# Designing a minibinder against a NusG-like domain

The target is a NusG-like N-terminal domain-containing protein from Gammaproteobacteria.

Target sequence: MTWYDLQHKPAQGDRALAHLQNQDVDCFYPKVQVEKIKSGKRAQKLEPLFRGYMFVNLEQTDPNWAKIRSTRGVLRVVSFANKPAAISDEIIQHVKDSLNAITQQGGLKHGEAVQMSEGAFEGINAVFQAYDGEERAIVLISFMQKHQRVKVPVSAIKR

Starting binder sequence: NRYEEIMKLFEEEREEVEGLLFQLLQVMEEKGYPPSAHFKAFLLRNKFFERIEGIMERLEEEDDPEEVEKELREVFEEMKSKLRQLIEKVEQ

Here is the predicted structure of the unmutated complex.
Amino acid sequence: MTWYDLQHKPAQGDRALAHLQNQDVDCFYPKVQVEKIKSGKRAQKLEPLFRGYMFVNLEQTDPNWAKIRSTRGVLRVVSFANKPAAISDEIIQHVKDSLNAITQQGGLKHGEAVQMSEGAFEGINAVFQAYDGEERAIVLISFMQKHQRVKVPVSAIKR
Amino acid sequence: NRYEEIMKLFEEEREEVEGLLFQLLQVMEEKGYPPSAHFKAFLLRNKFFERIEGIMERLEEEDDPEEVEKELREVFEEMKSKLRQLIEKVEQ
Repeated sequence: MTWYDLQHKPAQGDRALAHLQNQDVDCFYPKVQVEKIKSGKRAQKLEPLFRGYMFVNLEQTDPNWAKIRSTRGVLRVVSFANKPAAISDEIIQHVKDSLNAITQQGGLKHGEAVQMSEGAFEGINAVFQAYDGEERAIVLISFMQKHQRVKVPVSAIKR
Repeated sequence: NRYEEIMKLFEEEREEVEGLLFQLLQVMEEKGYPPSAHFKAFLLRNKFFERIEGIMERLEEEDDPEEVEKELREVFEEMKSKLRQLIEKVEQ
């Protein structure tokens, strides 16, 4: 069994995953929880760690590449040196271990550097302090040689 | 037409990036780099593709396709340049 890198069609990663799993293909499509601003509100969403790509574990001796390539939602098998691009088990396991650590990280953390994306402070660097509900955040801004704690919409800051 | 040409070029550029990424992984393995370095290389690919997806969304907002193509080329060239630079550094 060897891991390979697989490109899925745009926005069809879950479709490709489902169809590959229906064929009993061992797949790894790592996702992380990402905080997004939707309609001016903070929301949690599960997004792919590697956009456009997933990994498949296949028999080395006779992988049915034609069947894999023809699976719904699959665009192509990533190739290197004219062969399917193989990935070691150690790398895949490291991603799995790291993913567990990452999924314990929610949105922004106290002390994290952010940049103002709108408003009077647009383009200014700030330090994230805390969320104030779902729609606002408290940031520390240096302005006119003074540090100020300012409540801003979560949509007004970016990493 | 122009939109289809941009989409085709995007696929060709993606294939080139994938080749460079796996060349980097190969050299890292030959030099005995740990799995964490390989993981970081995959994260680098994702970081650039996040920028690419953001640019492609502007085609849906009826932005100028020629400006979108220019921005995509700049990101892909930056990504390829970064990967080549890393390959050279690891080969030292």

Every structure and outcome here is a computed prediction, untested by experiment.

## Contacts along the two binder helices

Step 1 mutates binder Phe22 to His, with the starting design as the baseline. From helix 1, the phenylalanine lies against target Asp5, Val78, Phe80, Ala85 and Ile87. The mutant ranks about level, so Phe22 stays. Histidine loses Val78 but keeps the other partners and hydrogen-bonds to Asp5, a polar gain that may offset the lost packing.

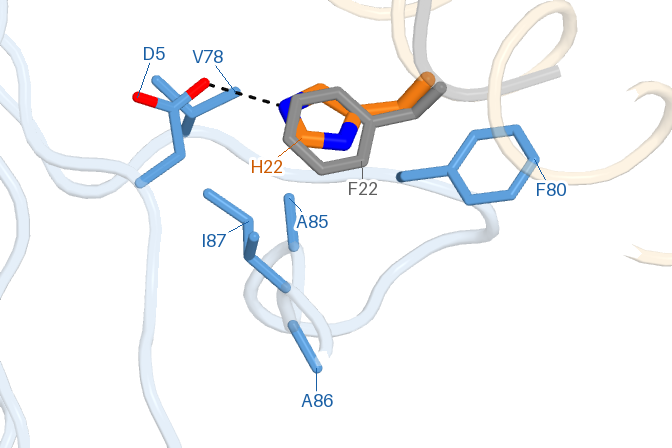
Phe22 to His, with the old side chain in gray, the new one in orange, and target residues including Asp5, Val78 and Phe80 in blue. Dashes in these pictures mark polar contacts in a single prediction; the text follows the consensus of the predictions, so the two can differ.

Step 2 changes Glu11 to Tyr, at a helix 1 position with no stable target contact. The design scores far below the baseline. Tyrosine finds no lasting partner either, while binder Glu15 loses its packing and salt bridge with target Arg76, and binder Phe42 leaves target Phe55. The harm therefore appears indirect.

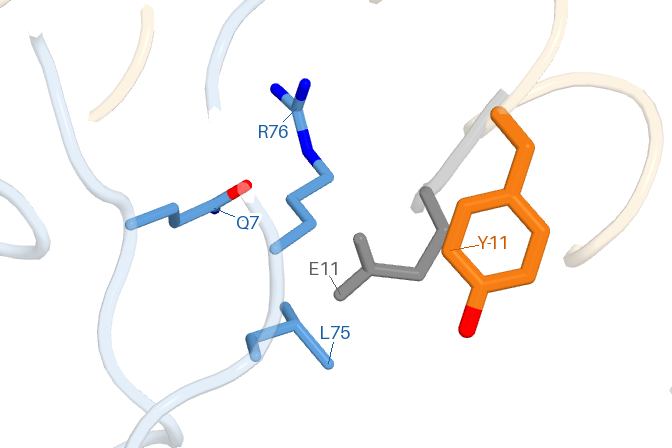
Glu11 to Tyr, shown with target Gln7, Leu75 and Arg76.

Step 3 takes Leu43 to Phe on helix 2, where the leucine rests on target Leu49 and Phe50. It ranks far worse. The binder shifts, the new ring meets target Glu122 instead, and binder Glu15 and Phe22 lose target Arg76 and Asp5, respectively. The ring is probably too bulky for the space that leucine fills.

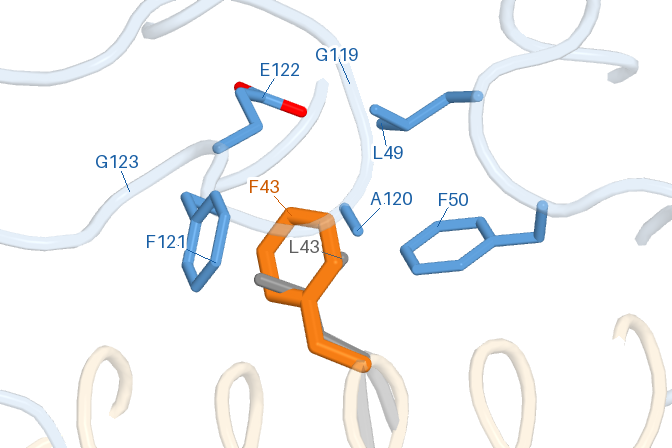
Leu43 to Phe, with the old binder overlaid on the new pose, near target Leu49, Phe50 and Glu122.

Step 4 mutates Phe49 to Tyr, also on helix 2, where the original ring only grazes target Tyr53. The result falls far below the baseline. Tyrosine makes the same marginal contact, so the contacts do not explain why one hydroxyl costs so much.

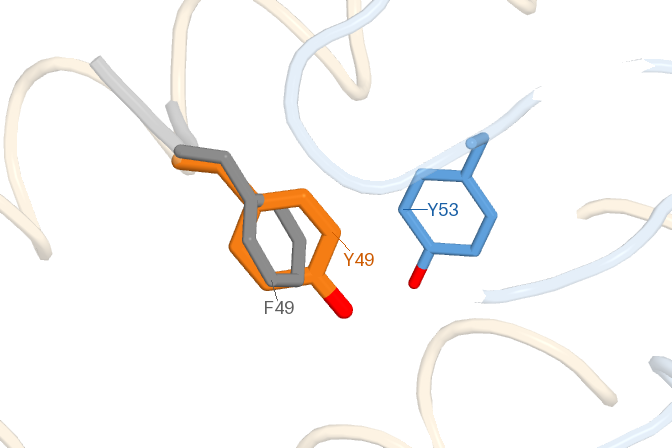
Phe49 to Tyr beside target Tyr53.

## Around the target's Tyr53 and Phe50

Step 5 changes Glu18 to Ala. This helix 1 glutamate hydrogen-bonds to target Tyr53, presses against Tyr53 and Val78, and forms a salt bridge with Arg76. The mutant ranks far worse, and the binder can no longer be placed reliably. Alanine can make neither polar interaction, which suggests that they help position the helix.

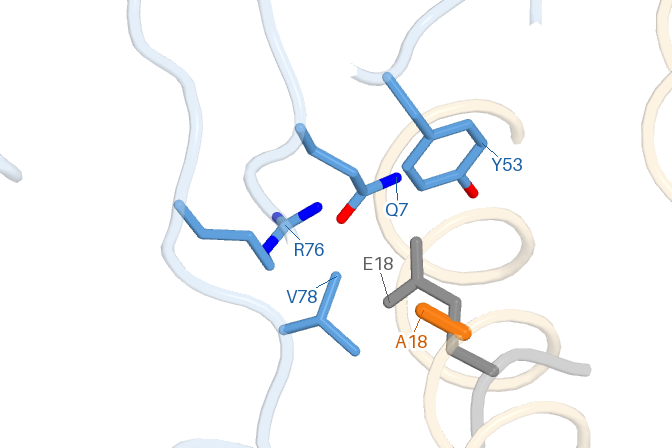
Glu18 to Ala among target Tyr53, Arg76 and Val78.

Step 6 takes Arg45 to Leu on helix 2. The arginine pairs with the negative charge of target Asp5 and lies against Tyr53. This design scores far below the baseline. Leucine touches target Phe50 instead, and although binder Asn46 gains target Leu49, helix 1 loses contacts with target Arg76 and Phe80. The new hydrophobic packing seems a poor substitute for the salt bridge.

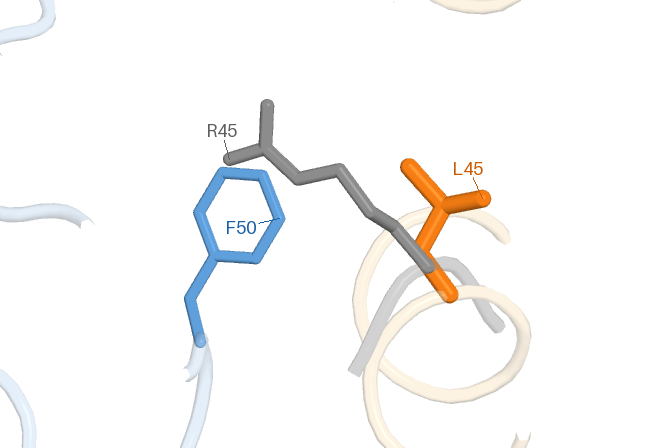
Arg45 to Leu near target Phe50, with the old binder overlaid on the new pose.

Step 7 mutates the neighboring Asn46 to Leu. The asparagine hydrogen-bonds to the backbone of target Leu49 and Arg51 and touches Phe50. The ranking is far worse, and no dependable arrangement of the complex emerges. Leucine is similar in size, but its side chain cannot hydrogen-bond, probably leaving the loop's backbone unsatisfied.

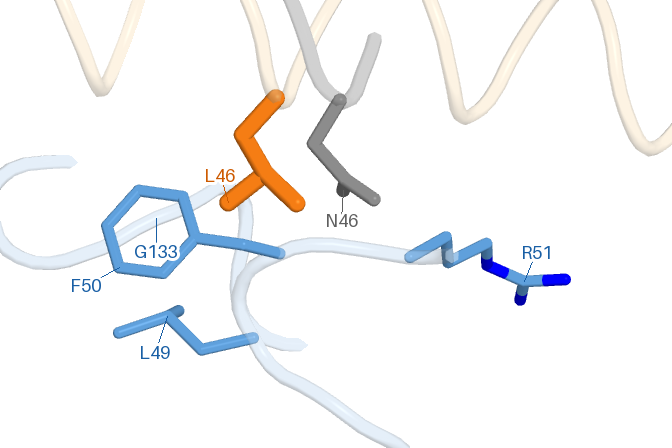
Asn46 to Leu, shown with target Leu49, Phe50 and Arg51.

Step 8 changes the same loop-contacting residue, Asn46 to Asp. It scores about even with the baseline and is not carried forward. Aspartate keeps target Phe50 and the backbone bond to Arg51, though not the one to Leu49, and binder Glu11 gains a salt bridge to target Arg76. Together, the two mutations suggest that position 46 needs a polar group able to bond to the loop.

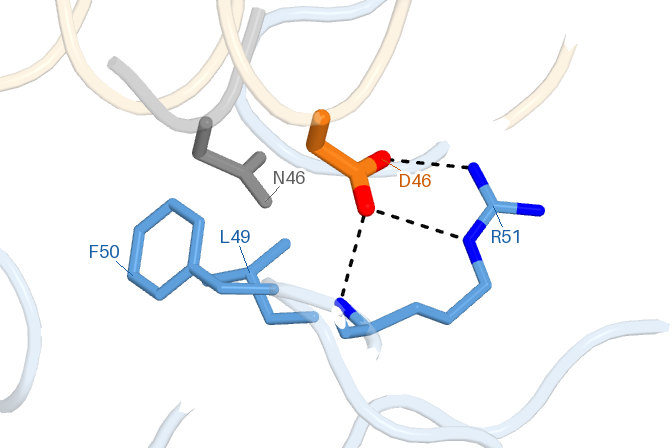
Asn46 to Asp beside target Leu49, Phe50 and Arg51.

## The rim and the hydrophobic patch

Step 9 takes Glu11 to Ile, replacing the glutamate that has no regular target partner. The mutant ranks worse. Isoleucine also makes no lasting contact, and binder Glu15 stops packing against target Arg76. Both replacements of Glu11 remove a negative charge near that arginine, so a longer-range attraction may matter here.

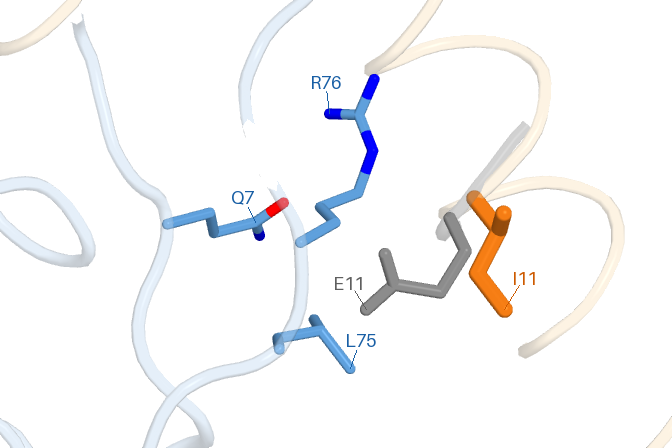
Glu11 to Ile, shown with target Gln7, Leu75 and Arg76.

Step 10 mutates Phe42 to Arg on helix 2, where the ring nestles among target Phe50, Phe55 and Ile87. It lands far below the baseline. Arginine keeps both phenylalanines and forms a salt bridge with target Asp5, but loses Ile87. The binder shifts, and among other changes its Glu18 loses the salt bridge to target Arg76. Placing a charge in this hydrophobic patch probably costs more than the new pairing returns.

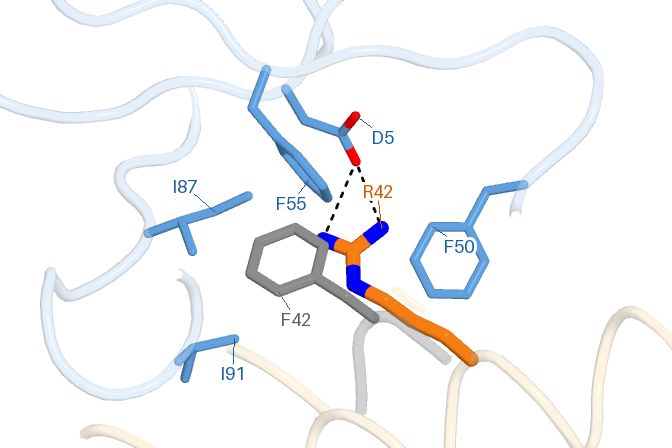
Phe42 to Arg among target Asp5, Phe50, Phe55 and Ile87.

Step 11 changes His38 to Ala, one turn earlier on helix 2, where histidine touches target Ile91. The design ranks better and becomes the baseline. Alanine still reaches Ile91, and binder Pro35 now does too. The smaller side chain may let this end of the helix settle closer.

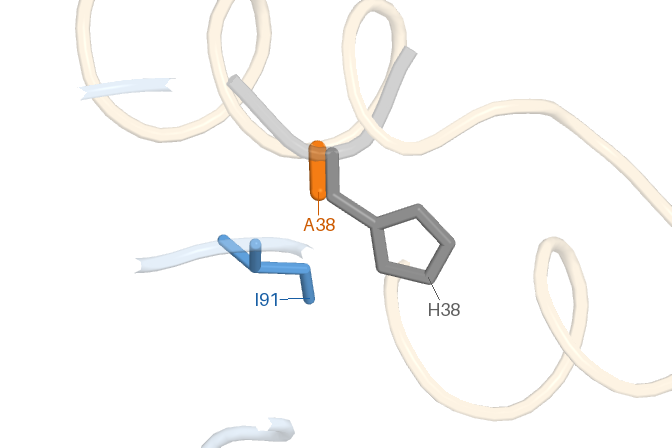
His38 to Ala next to target Ile91.

Step 12, with Ala38 in place, takes Arg14 to Ser. The helix 1 arginine leans on target Gln7. This mutant scores above the baseline and replaces it, so Ser14 and Ala38 both carry forward. Serine hydrogen-bonds to Gln7, binder Phe10 gains target Pro10 and Leu75, and binder Glu11 also reaches Leu75. Shortening one side chain apparently makes room for its neighbors to pack.

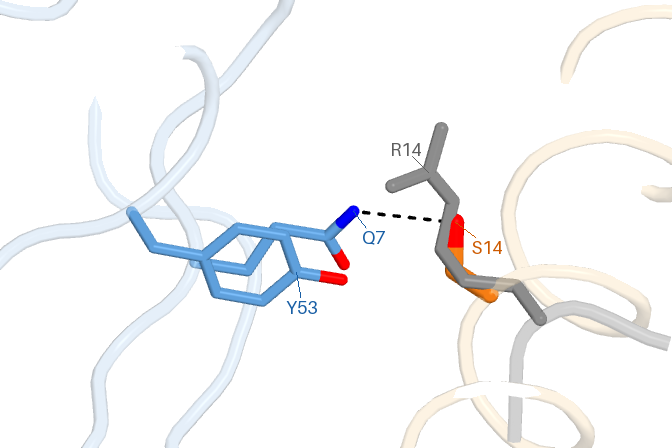
Arg14 to Ser, shown with target Gln7 and Tyr53.

Step 13 mutates Phe39 to Tyr. This helix 2 ring contacts target Leu49, Phe50, His94, Val95 and Ser98. The ranking hardly moves, and Phe39 stays. Tyrosine retains every partner except Leu49, so the site seems to tolerate a hydroxyl without rewarding it.

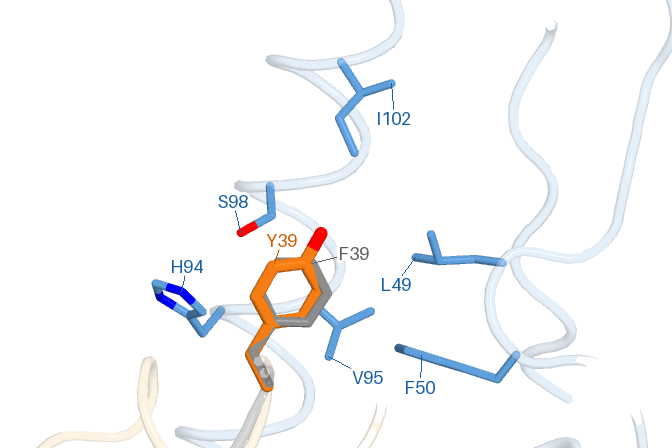
Phe39 to Tyr among target Leu49, Phe50, His94, Val95 and Ser98.

Step 14 changes Ser14 to Glu, replacing the serine that hydrogen-bonds to target Gln7. It ranks worse than the baseline. Glutamate also bonds to Gln7, but binder Phe10 and Glu11 lose the contacts gained in step 12. Both arginine and glutamate trail serine despite their opposite charges, which points to size as the likely cause.

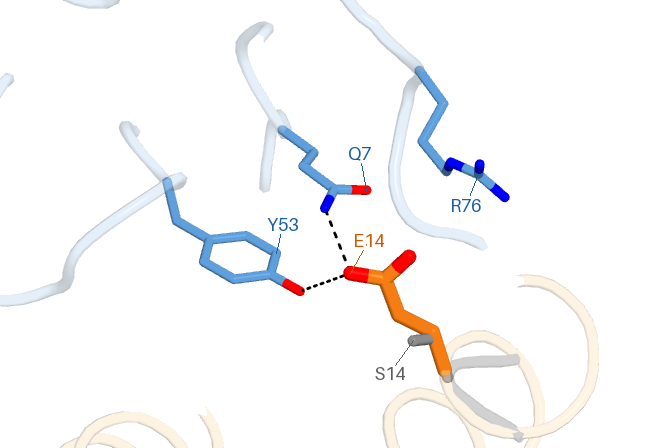
Ser14 to Glu near target Gln7, Tyr53 and Arg76, with the old binder overlaid on the new pose.

## Facing the target's Phe55 and Arg76

Step 15 takes Phe42 to Met, replacing the ring that meets target Phe50, Phe55 and Ile87. The two designs rank roughly alike, leaving the baseline unchanged. Methionine holds both aromatic partners and exchanges Ile87 for target Ile91. Its flexible, nonpolar chain probably fills the patch about as well.

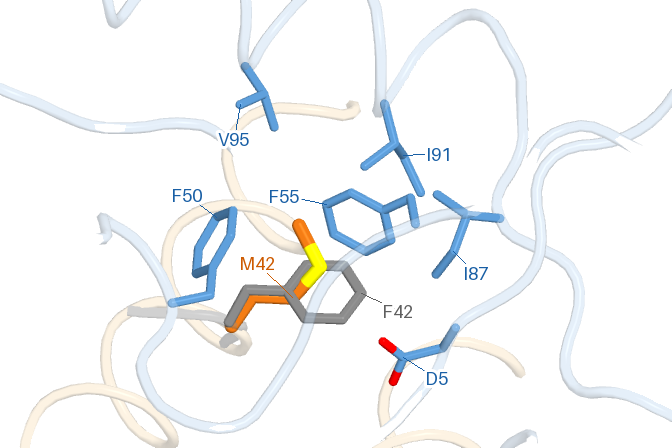
Phe42 to Met among target Phe50, Phe55, Ile87 and Ile91.

Step 16 mutates Phe42 to Ile within that same patch. The result scores below the baseline. Isoleucine touches only target Phe50, presumably because its shorter, branched chain lacks reach. The three mutations at this position suggest a need for both length and hydrophobicity.

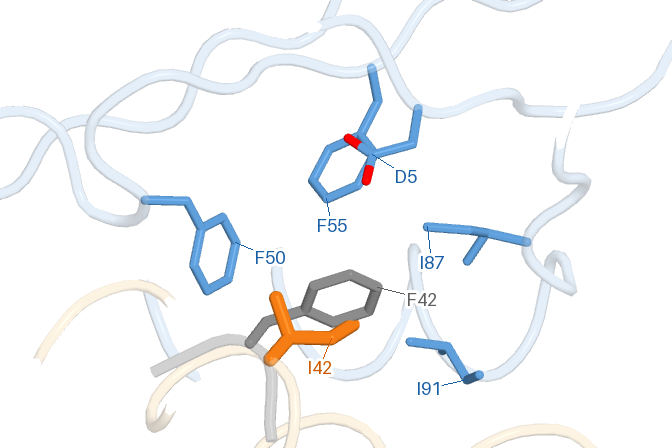
Phe42 to Ile, shown with target Phe50, Phe55 and Ile87.

Step 17 changes Glu15 to Val on helix 1. The glutamate lies along target Arg76 and forms a salt bridge with it. The mutant is about on par with the baseline and is not kept. Valine preserves the packing without the charge, and binder Glu53 gains packing against target Arg51. This salt bridge seems dispensable, perhaps because binder Glu18 also pairs with Arg76.

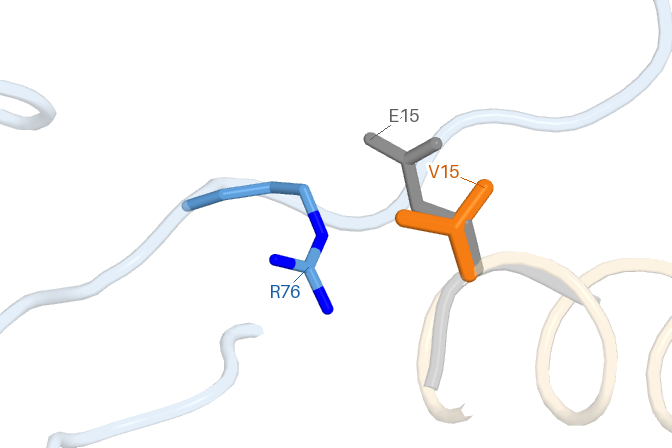
Glu15 to Val beside target Arg76.

## The whole interface

The best design combines His38 to Ala with Arg14 to Ser. It ranks better than the starting design, and its interface is predicted with confidence.

Final binder sequence: NRYEEIMKLFEEESEEVEGLLFQLLQVMEEKGYPPSAAFKAFLLRNKFFERIEGIMERLEEEDDPEEVEKELREVFEEMKSKLRQLIEKVEQ

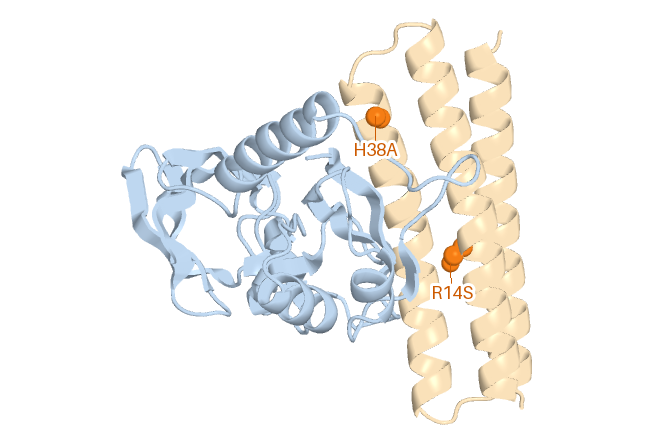
The final complex, with the target in pale blue, the binder in pale orange, and binder Ser14 and Ala38 as orange spheres.

The predictions favor a hydrophobic center built from binder Phe22, Phe39, Phe42 and Leu43, facing the target surface around Phe50, Phe55, Phe80 and Ile87. Histidine is tolerated at binder position 22 and tyrosine at 39, while 42 suits a long nonpolar side chain, phenylalanine or methionine.

Beside that center, they favor specific polar partners: binder Glu18 for target Tyr53 and Arg76, binder Arg45 for target Asp5, and asparagine or aspartate at 46 for the target's loop backbone. At the rim, small residues do best, serine at 14 and alanine at 38, probably because they let neighbors approach the target. Position 15 can do without its charge.

The changes to avoid in the binder, by these predictions, are nonpolar replacements at 18, 45 or 46, arginine or isoleucine at 42, phenylalanine at 43, and long charged side chains at 14. Tyrosine or isoleucine at 11 and tyrosine at 49 are also disfavored, so a position with little direct contact is not necessarily free to change.